We begin with a nanobody of 113 residues, modelled against a bacterial helix-turn-helix transcriptional regulator.

The target's sequence: MARINAKALHEQAMRDDPEYRREYEALEEEYNLVEAMLDARQQAGLTQAQVAERMGVKQPVVAKMEGGKSNVSLDTLKRYAKATGTKIKVEFTRV

The starting nanobody: DVQLQASGGGSVQAGGSLRLSCVASQNISSFKGLGWYRQVPGSQRERVALIFRGGYLYAGSVEGRFTISRDNAKNSIYLQMNNLKPEDSAVYYCRALGDNFYWGQGTQVTVSS

Residues are numbered sequentially along each chain, not by an antibody scheme. Every structure and binding outcome here is computed, and none has been measured.

The nanobody lies along a helical stretch of the target. Its CDR2 loop covers target Tyr24, Leu27, Glu28, Glu30 and Tyr31, while CDR3 reaches target Leu38, Arg41 and Gln42. In between, binder Tyr37, Arg47 and Arg95 converge on target Glu35.

## Trial 1

We make the edits Arg53Pro, Leu57Arg and Asn100Phe. In the binder, Arg53 forms a salt bridge with target Glu30, Leu57 rests on target Tyr24, Leu27 and Glu28, and Asn100 hydrogen-bonds to target Arg41.

The set is predicted to weaken binding greatly. The nanobody settles into a different pose, with Pro53 near target Tyr31, Arg57 pairing with target Glu30, and Phe100 over by target Lys7. Giving up several anchors at once probably undoes the original fit.

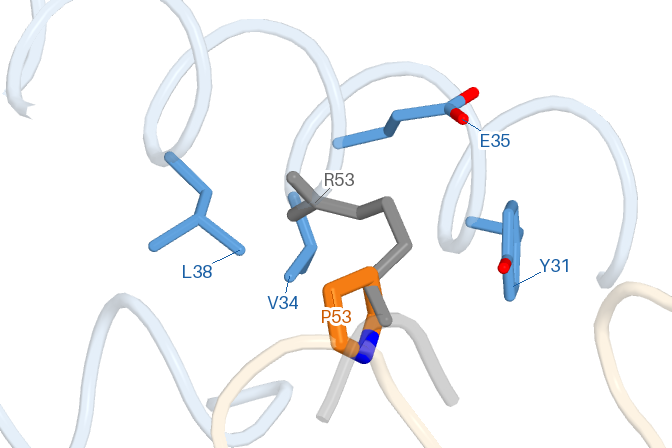
Arg53Pro near target Tyr31, Val34 and Glu35, with the old binder overlaid on the new pose, the old side chain gray, the new one orange and target residues blue. Throughout, dashed lines are the polar contacts of just the one model drawn; the text follows the consensus of the predictions, so the two can differ.

## Trial 2

Next come Phe52Leu, Leu57Val and Arg95Lys. Phe52 lies against target Leu27, Glu30 and Tyr31, Leu57 sits on the same helix, and Arg95 pairs with target Glu35 and Asp39.

The predicted loss is large, and no reliable pose emerges. Smaller side chains may leave the helix poorly covered, and lysine lacks arginine's broad hydrogen-bonding head, but we cannot separate these effects.

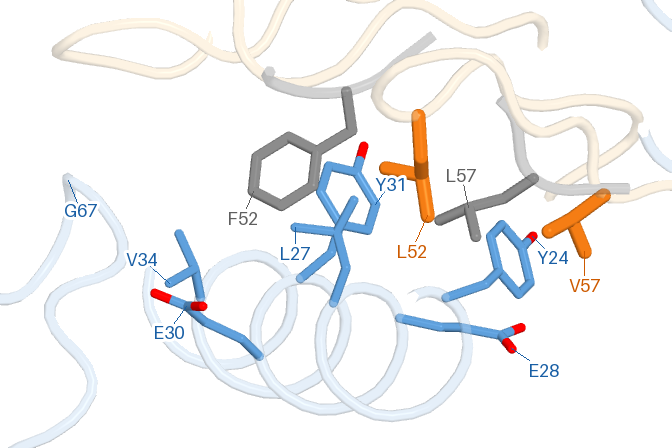
Phe52Leu and Leu57Val beside target Tyr24, Leu27 and Tyr31.

## Trial 3

This trial pairs Gly54Pro with Arg95Phe. Gly54, in CDR2, has no lasting contact with the target, while Arg95 bridges to target Glu35 and Asp39.

These edits are expected to hurt badly. The model cannot place the binder with confidence. Proline could distort the loop, and phenylalanine offers the acidic residues no counter-charge.

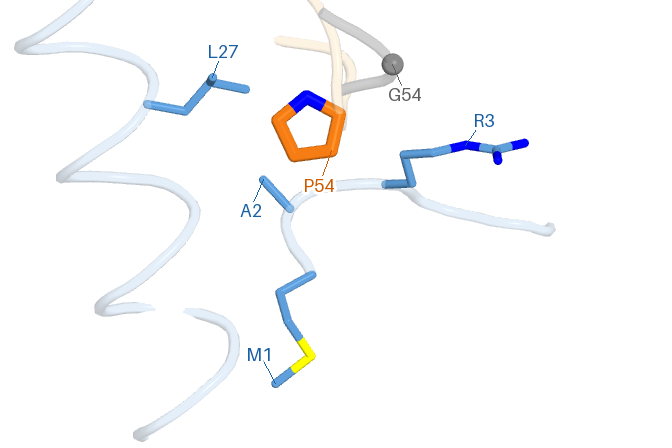
Gly54Pro overlaid on the earlier pose, with target Met1, Ala2, Arg3 and Leu27.

## Trial 4

Now we try Phe52Trp, Arg53Glu and Leu57Met. Phe52 and Leu57 flank target Leu27, and Arg53 pairs with target Glu30 while lying near the like charge of target Lys69.

Predicted binding falls sharply. Glu53 gains a salt bridge to target Lys69 but gives up the one to Glu30, and both Trp52 and Met57 now touch target Glu28 and Tyr31. One reading is that target Glu30 is the more valuable partner, though the altered packing could matter as much.

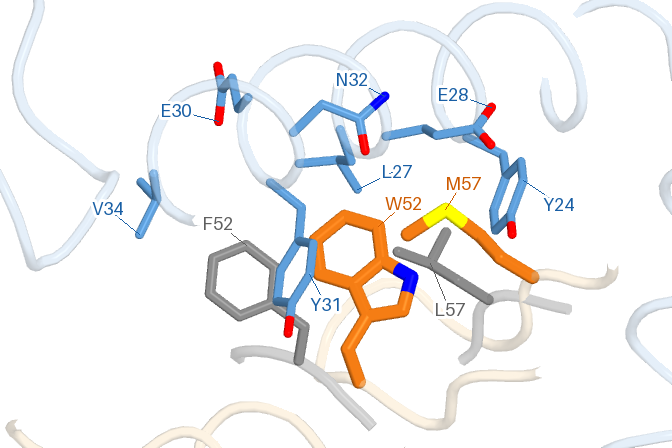
Phe52Trp and Leu57Met against target Tyr24, Leu27, Glu28 and Tyr31.

## Trial 5

The edits are Phe52Tyr, Gly55Phe and Leu57Tyr. Phe52 contacts target Leu27, Glu30 and Tyr31, Gly55 only grazes target Leu27, and Leu57 covers target Tyr24, Leu27 and Glu28.

Together they are predicted to strengthen binding, and all three carry forward into the current lead. Tyr52 keeps its packing and adds a hydrogen bond to target Glu30. Phe55 spreads across target Tyr20, Glu23, Tyr24 and Leu27, and Tyr57 hydrogen-bonds to the backbone of target Tyr24. Rings that cover nonpolar surface, with hydroxyls for its polar edges, plausibly suit this helix, although no single edit can take the credit.

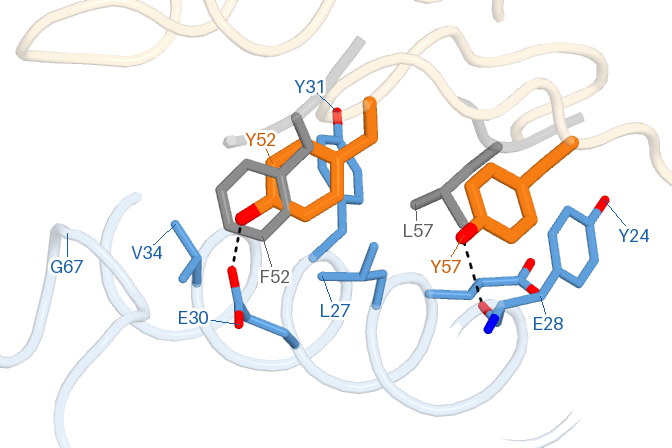
Phe52Tyr and Leu57Tyr alongside target Tyr24, Leu27, Glu30 and Tyr31.

## Trial 6

From that lead we make Leu50Ile and Tyr52Glu. Both original residues touch target Tyr31, and Tyr52 also bonds to target Glu30.

A large loss is predicted, with no dependable pose. The likelier culprit is Glu52, which removes a ring and puts a negative charge where target Glu30 would repel it.

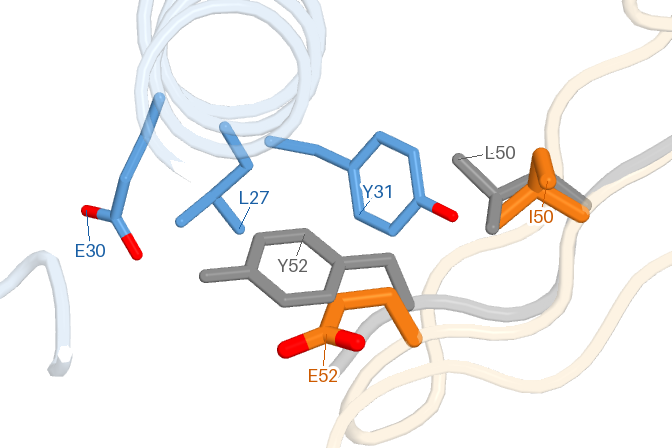
Tyr52Glu and Leu50Ile overlaid on the earlier pose, by target Leu27, Glu30 and Tyr31.

## Trial 7

Here we have Tyr56Asp and Tyr57Phe. Tyr56 bonds to target Tyr24 through its own backbone, and Tyr57 bonds to that residue's backbone while leaning on target Tyr24 and Glu28.

Predicted binding is essentially unchanged, so the current lead stays. Asp56 keeps the backbone bond, which needs no particular side chain. Phe57 loses its hydrogen bond but covers target Tyr24, Leu27 and Glu28, suggesting that the ring matters more than the hydroxyl.

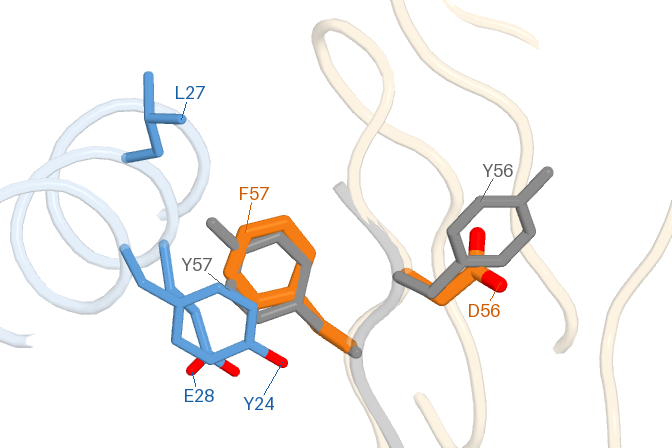
Tyr57Phe and Tyr56Asp next to target Tyr24, Leu27 and Glu28.

## Trial 8

We turn to Tyr57Lys with Arg95Phe. Tyr57 lies on target Tyr24 and Glu28, and Arg95 pairs with target Glu35 and Asp39.

The combination is expected to hurt severely, and the binder's placement becomes uncertain. Lysine might seem a match for target Glu28, but it has no flat face for packing. Arg95Phe also appeared in the third trial, so it may be responsible instead.

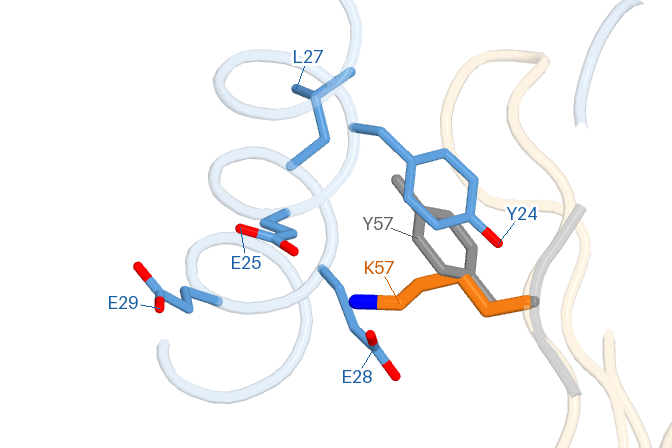
Tyr57Lys overlaid on the earlier pose, near target Tyr24, Leu27 and Glu28.

## Trial 9

Tyr52Phe and Phe55Tyr move a hydroxyl from one ring to another. Tyr52 bonds to target Glu30, and Phe55 spans target Tyr20, Glu23, Tyr24 and Leu27.

This is predicted to weaken binding substantially. Phe52 still packs but loses the hydrogen bond, and Tyr55 retains only target Tyr24 and Leu27. The missing bond may matter, or the new hydroxyl may fit poorly, but these modest changes do not fully explain so large a drop.

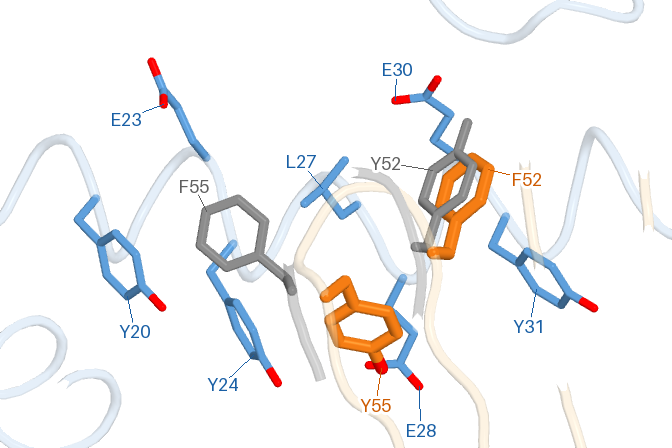
Phe55Tyr and Tyr52Phe with target Tyr20, Tyr24, Leu27 and Glu30.

## Trial 10

The next pair is Leu50Val and Asn100Asp. Leu50 touches target Tyr31, while Asn100 hydrogen-bonds to target Arg41 and rests on Gln42.

The result is a predicted gain, and both edits join the current lead. Val50 still touches target Tyr31. Asp100 forms a salt bridge with target Arg41 and contacts Gln48, despite the like charge of target Glu66 nearby. Binder Asp99 and Tyr57 also gain hydrogen bonds. The charge pair is an appealing explanation, though Val50 may contribute.

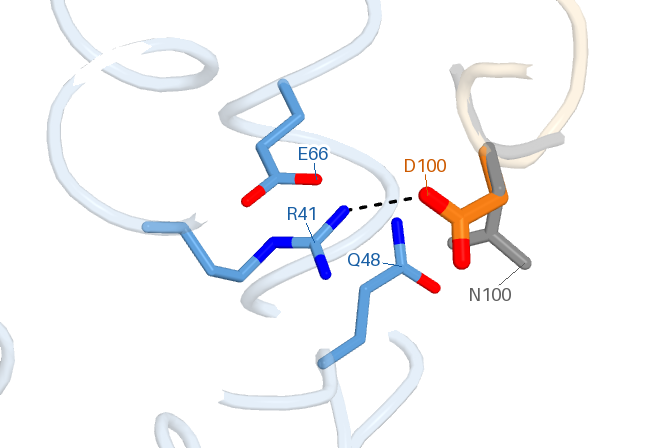
Asn100Asp among target Arg41, Gln48 and Glu66, with the old binder overlaid on the new pose.

## Trial 11

Now come Tyr57Phe and Phe101Leu. Tyr57 bonds to the backbone at target Tyr24 and Glu28, and Phe101 sits against target Leu38, Arg41 and Gln42.

We see a predicted loss. Phe57 keeps its packing without the hydrogen bonds, and Leu101 holds target Leu38 but no longer packs against Arg41. Since Tyr57Phe was tolerated earlier, suspicion falls on position 101, though that earlier background was different.

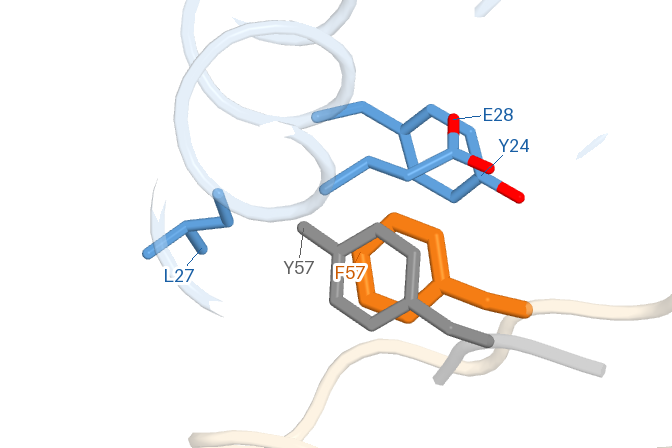
Tyr57Phe against target Tyr24, Leu27 and Glu28.

## Trial 12

We try Phe55Ile with Phe101Asn. Phe55 covers the target patch from Tyr20 to Leu27, and Phe101 covers target Leu38, Arg41 and Gln42.

These edits are expected to hurt. Ile55 reaches only target Tyr24. Asn101 hydrogen-bonds to target Gln42 but, like leucine, leaves Arg41 uncovered. A broad ring may serve this spot better than a small polar group, although the change at 55 clouds the comparison.

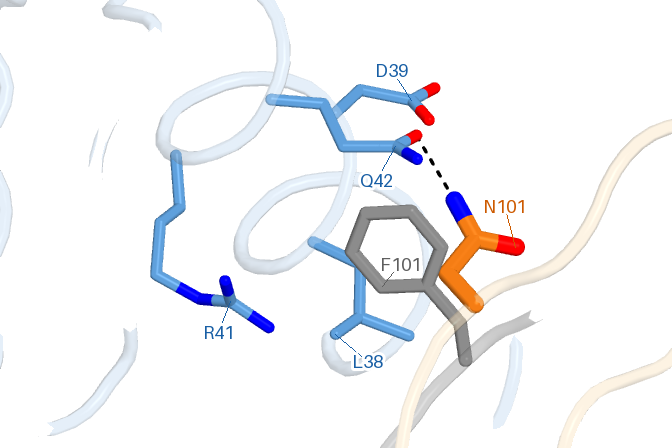
Phe101Asn beside target Leu38, Arg41 and Gln42.

## Trial 13

The edits here are Lys32Asn, in CDR1, and Arg53Lys. Lys32 rests on target Gly67, while Arg53 touches target Leu27, pairs with Glu30 and bonds to the Gly67 backbone.

The pair is expected to help, and both edits enter the current lead. Asn32 now bonds to the backbone of target Gly67. Lys53 keeps its packing and salt bridge and bonds to the backbone of target Gly68. Glycines leave a loop's backbone exposed, and the benefit may come from giving each one a partner.

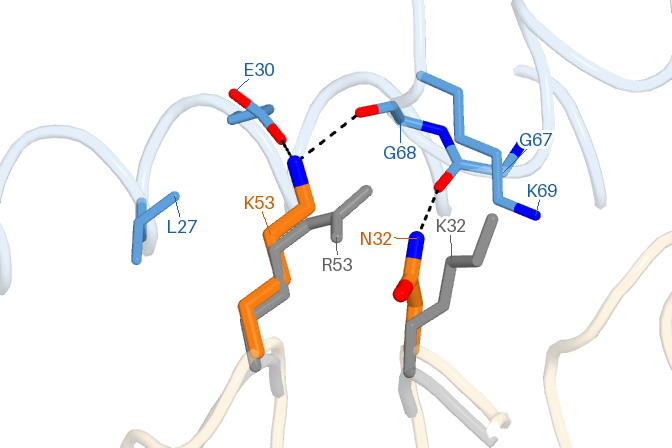
Arg53Lys and Lys32Asn near target Glu30, Gly67 and Gly68.

## Trial 14

Next are Tyr52Asn and Asp99Asn. Tyr52 lies across target Leu27, Glu30 and Tyr31, and Asp99 uses its backbone to bond to target Gln48.

Binding is predicted to weaken a great deal. Asn99 preserves its bond, but Asn52 touches only target Tyr31, and Lys53 loses its hold on target Gly68. Asparagine is probably too short to stand in for the tyrosine.

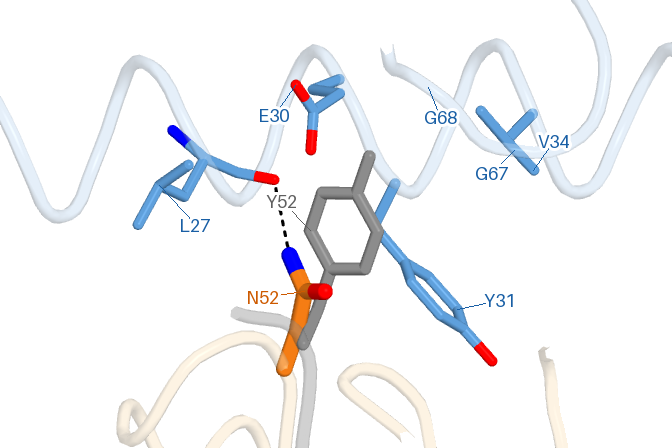
Tyr52Asn facing target Leu27, Glu30 and Tyr31.

## Trial 15

This trial combines Tyr57Arg, Leu97Arg and Asp100His. Tyr57 covers target Tyr24, Leu27 and Glu28, Leu97 touches target Leu38, and Asp100 pairs with target Arg41.

The predicted loss is a heavy one. Arg57 and Arg97 form salt bridges with target Glu28 and Glu35 respectively. However, Arg57 leaves target Tyr24, His100 scarcely reaches the target, and binder Tyr37 loses its bonds to target Tyr31 and Glu35. The new charge pairs apparently cannot repay what they displace.

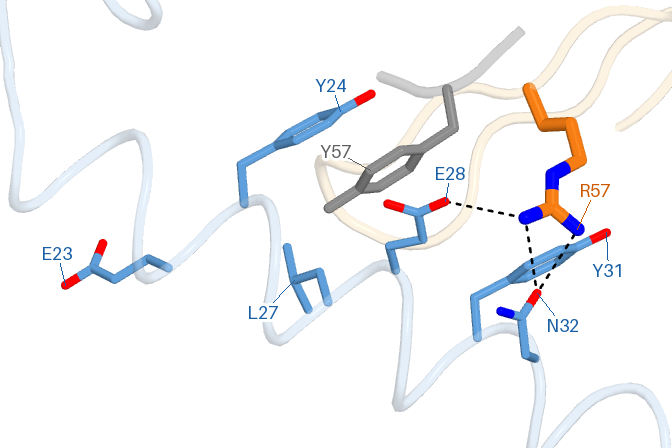
Tyr57Arg among target Tyr24, Glu28, Tyr31 and Asn32.

## Trial 16

We make Asn32Phe and Phe55Glu. The binder's Asn32 bonds to the backbone of target Gly67, and Phe55 spans target Tyr20, Glu23, Tyr24 and Leu27.

This pair is predicted to weaken binding. Phe32 touches target Gly67 without bonding to it, and Glu55 keeps only target Tyr24 and Leu27. The lost bond could be responsible, as could an acid placed on an already acidic helix.

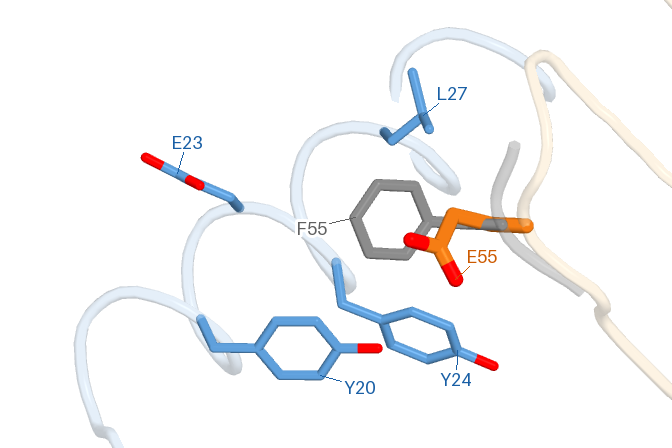
Phe55Glu by target Tyr20, Glu23, Tyr24 and Leu27.

## Trial 17

Here the edits are Phe55Val and Tyr56Thr. Phe55 again covers the patch from target Tyr20 to Leu27, and Tyr56 makes its backbone bond to target Tyr24.

Predicted binding holds about level, and neither edit is kept. Thr56 preserves the bond, Val55 touches target Tyr24 and Leu27, and binder Arg47 gains a salt bridge to target Glu28. The wide reach of Phe55 therefore seems dispensable, at least in this combination.

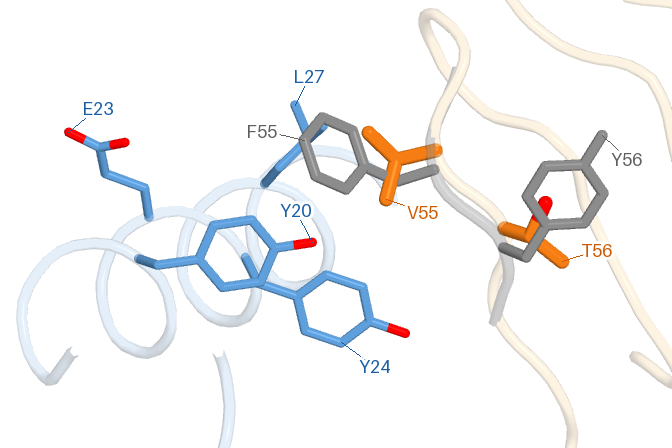
Phe55Val and Tyr56Thr with target Tyr20, Glu23, Tyr24 and Leu27.

## What this target wants

The best design overall comes from trial 13 and carries Lys32Asn, Leu50Val, Phe52Tyr, Arg53Lys, Gly55Phe, Leu57Tyr and Asn100Asp. It is predicted to bind far more strongly than the start, with a confidently modelled interface.

Its sequence: DVQLQASGGGSVQAGGSLRLSCVASQNISSFNGLGWYRQVPGSQRERVAVIYKGFYYYAGSVEGRFTISRDNAKNSIYLQMNNLKPEDSAVYYCRALGDDFYWGQGTQVTVSS

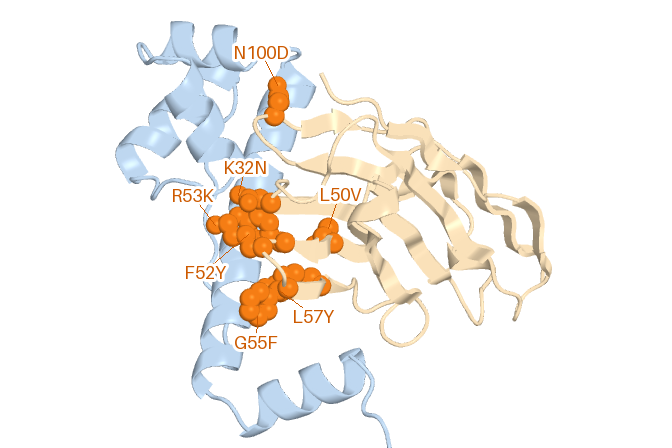
The whole final complex, with the target pale blue, the binder pale orange and the side chains that differ from the start as orange spheres.

Because the edits came in groups, our reading of each position is an inference. Along the target helix from Tyr24 to Tyr31, the predictions favor tyrosine at binder position 52, an aromatic ring at 57, and a positive residue at 53 facing target Glu30. Position 55 accepts phenylalanine or valine, and 56 is permissive because it binds through its backbone.

Elsewhere, they favor asparagine at binder position 32 for the target's glycine loop, aspartate at 100 for target Arg41, and phenylalanine at 101 over target Leu38. Binder Tyr37 and Arg47 hold target Glu35. Arg95, which ends up bonded to target Tyr31, is best retained, since every variant replacing it lacks a reliable pose.

The predictions argue against acids at binder positions 52, 53 and 55, prolines in CDR2, shrinking the rings at 52 or 101, and trading the packing at 57 for a positive charge.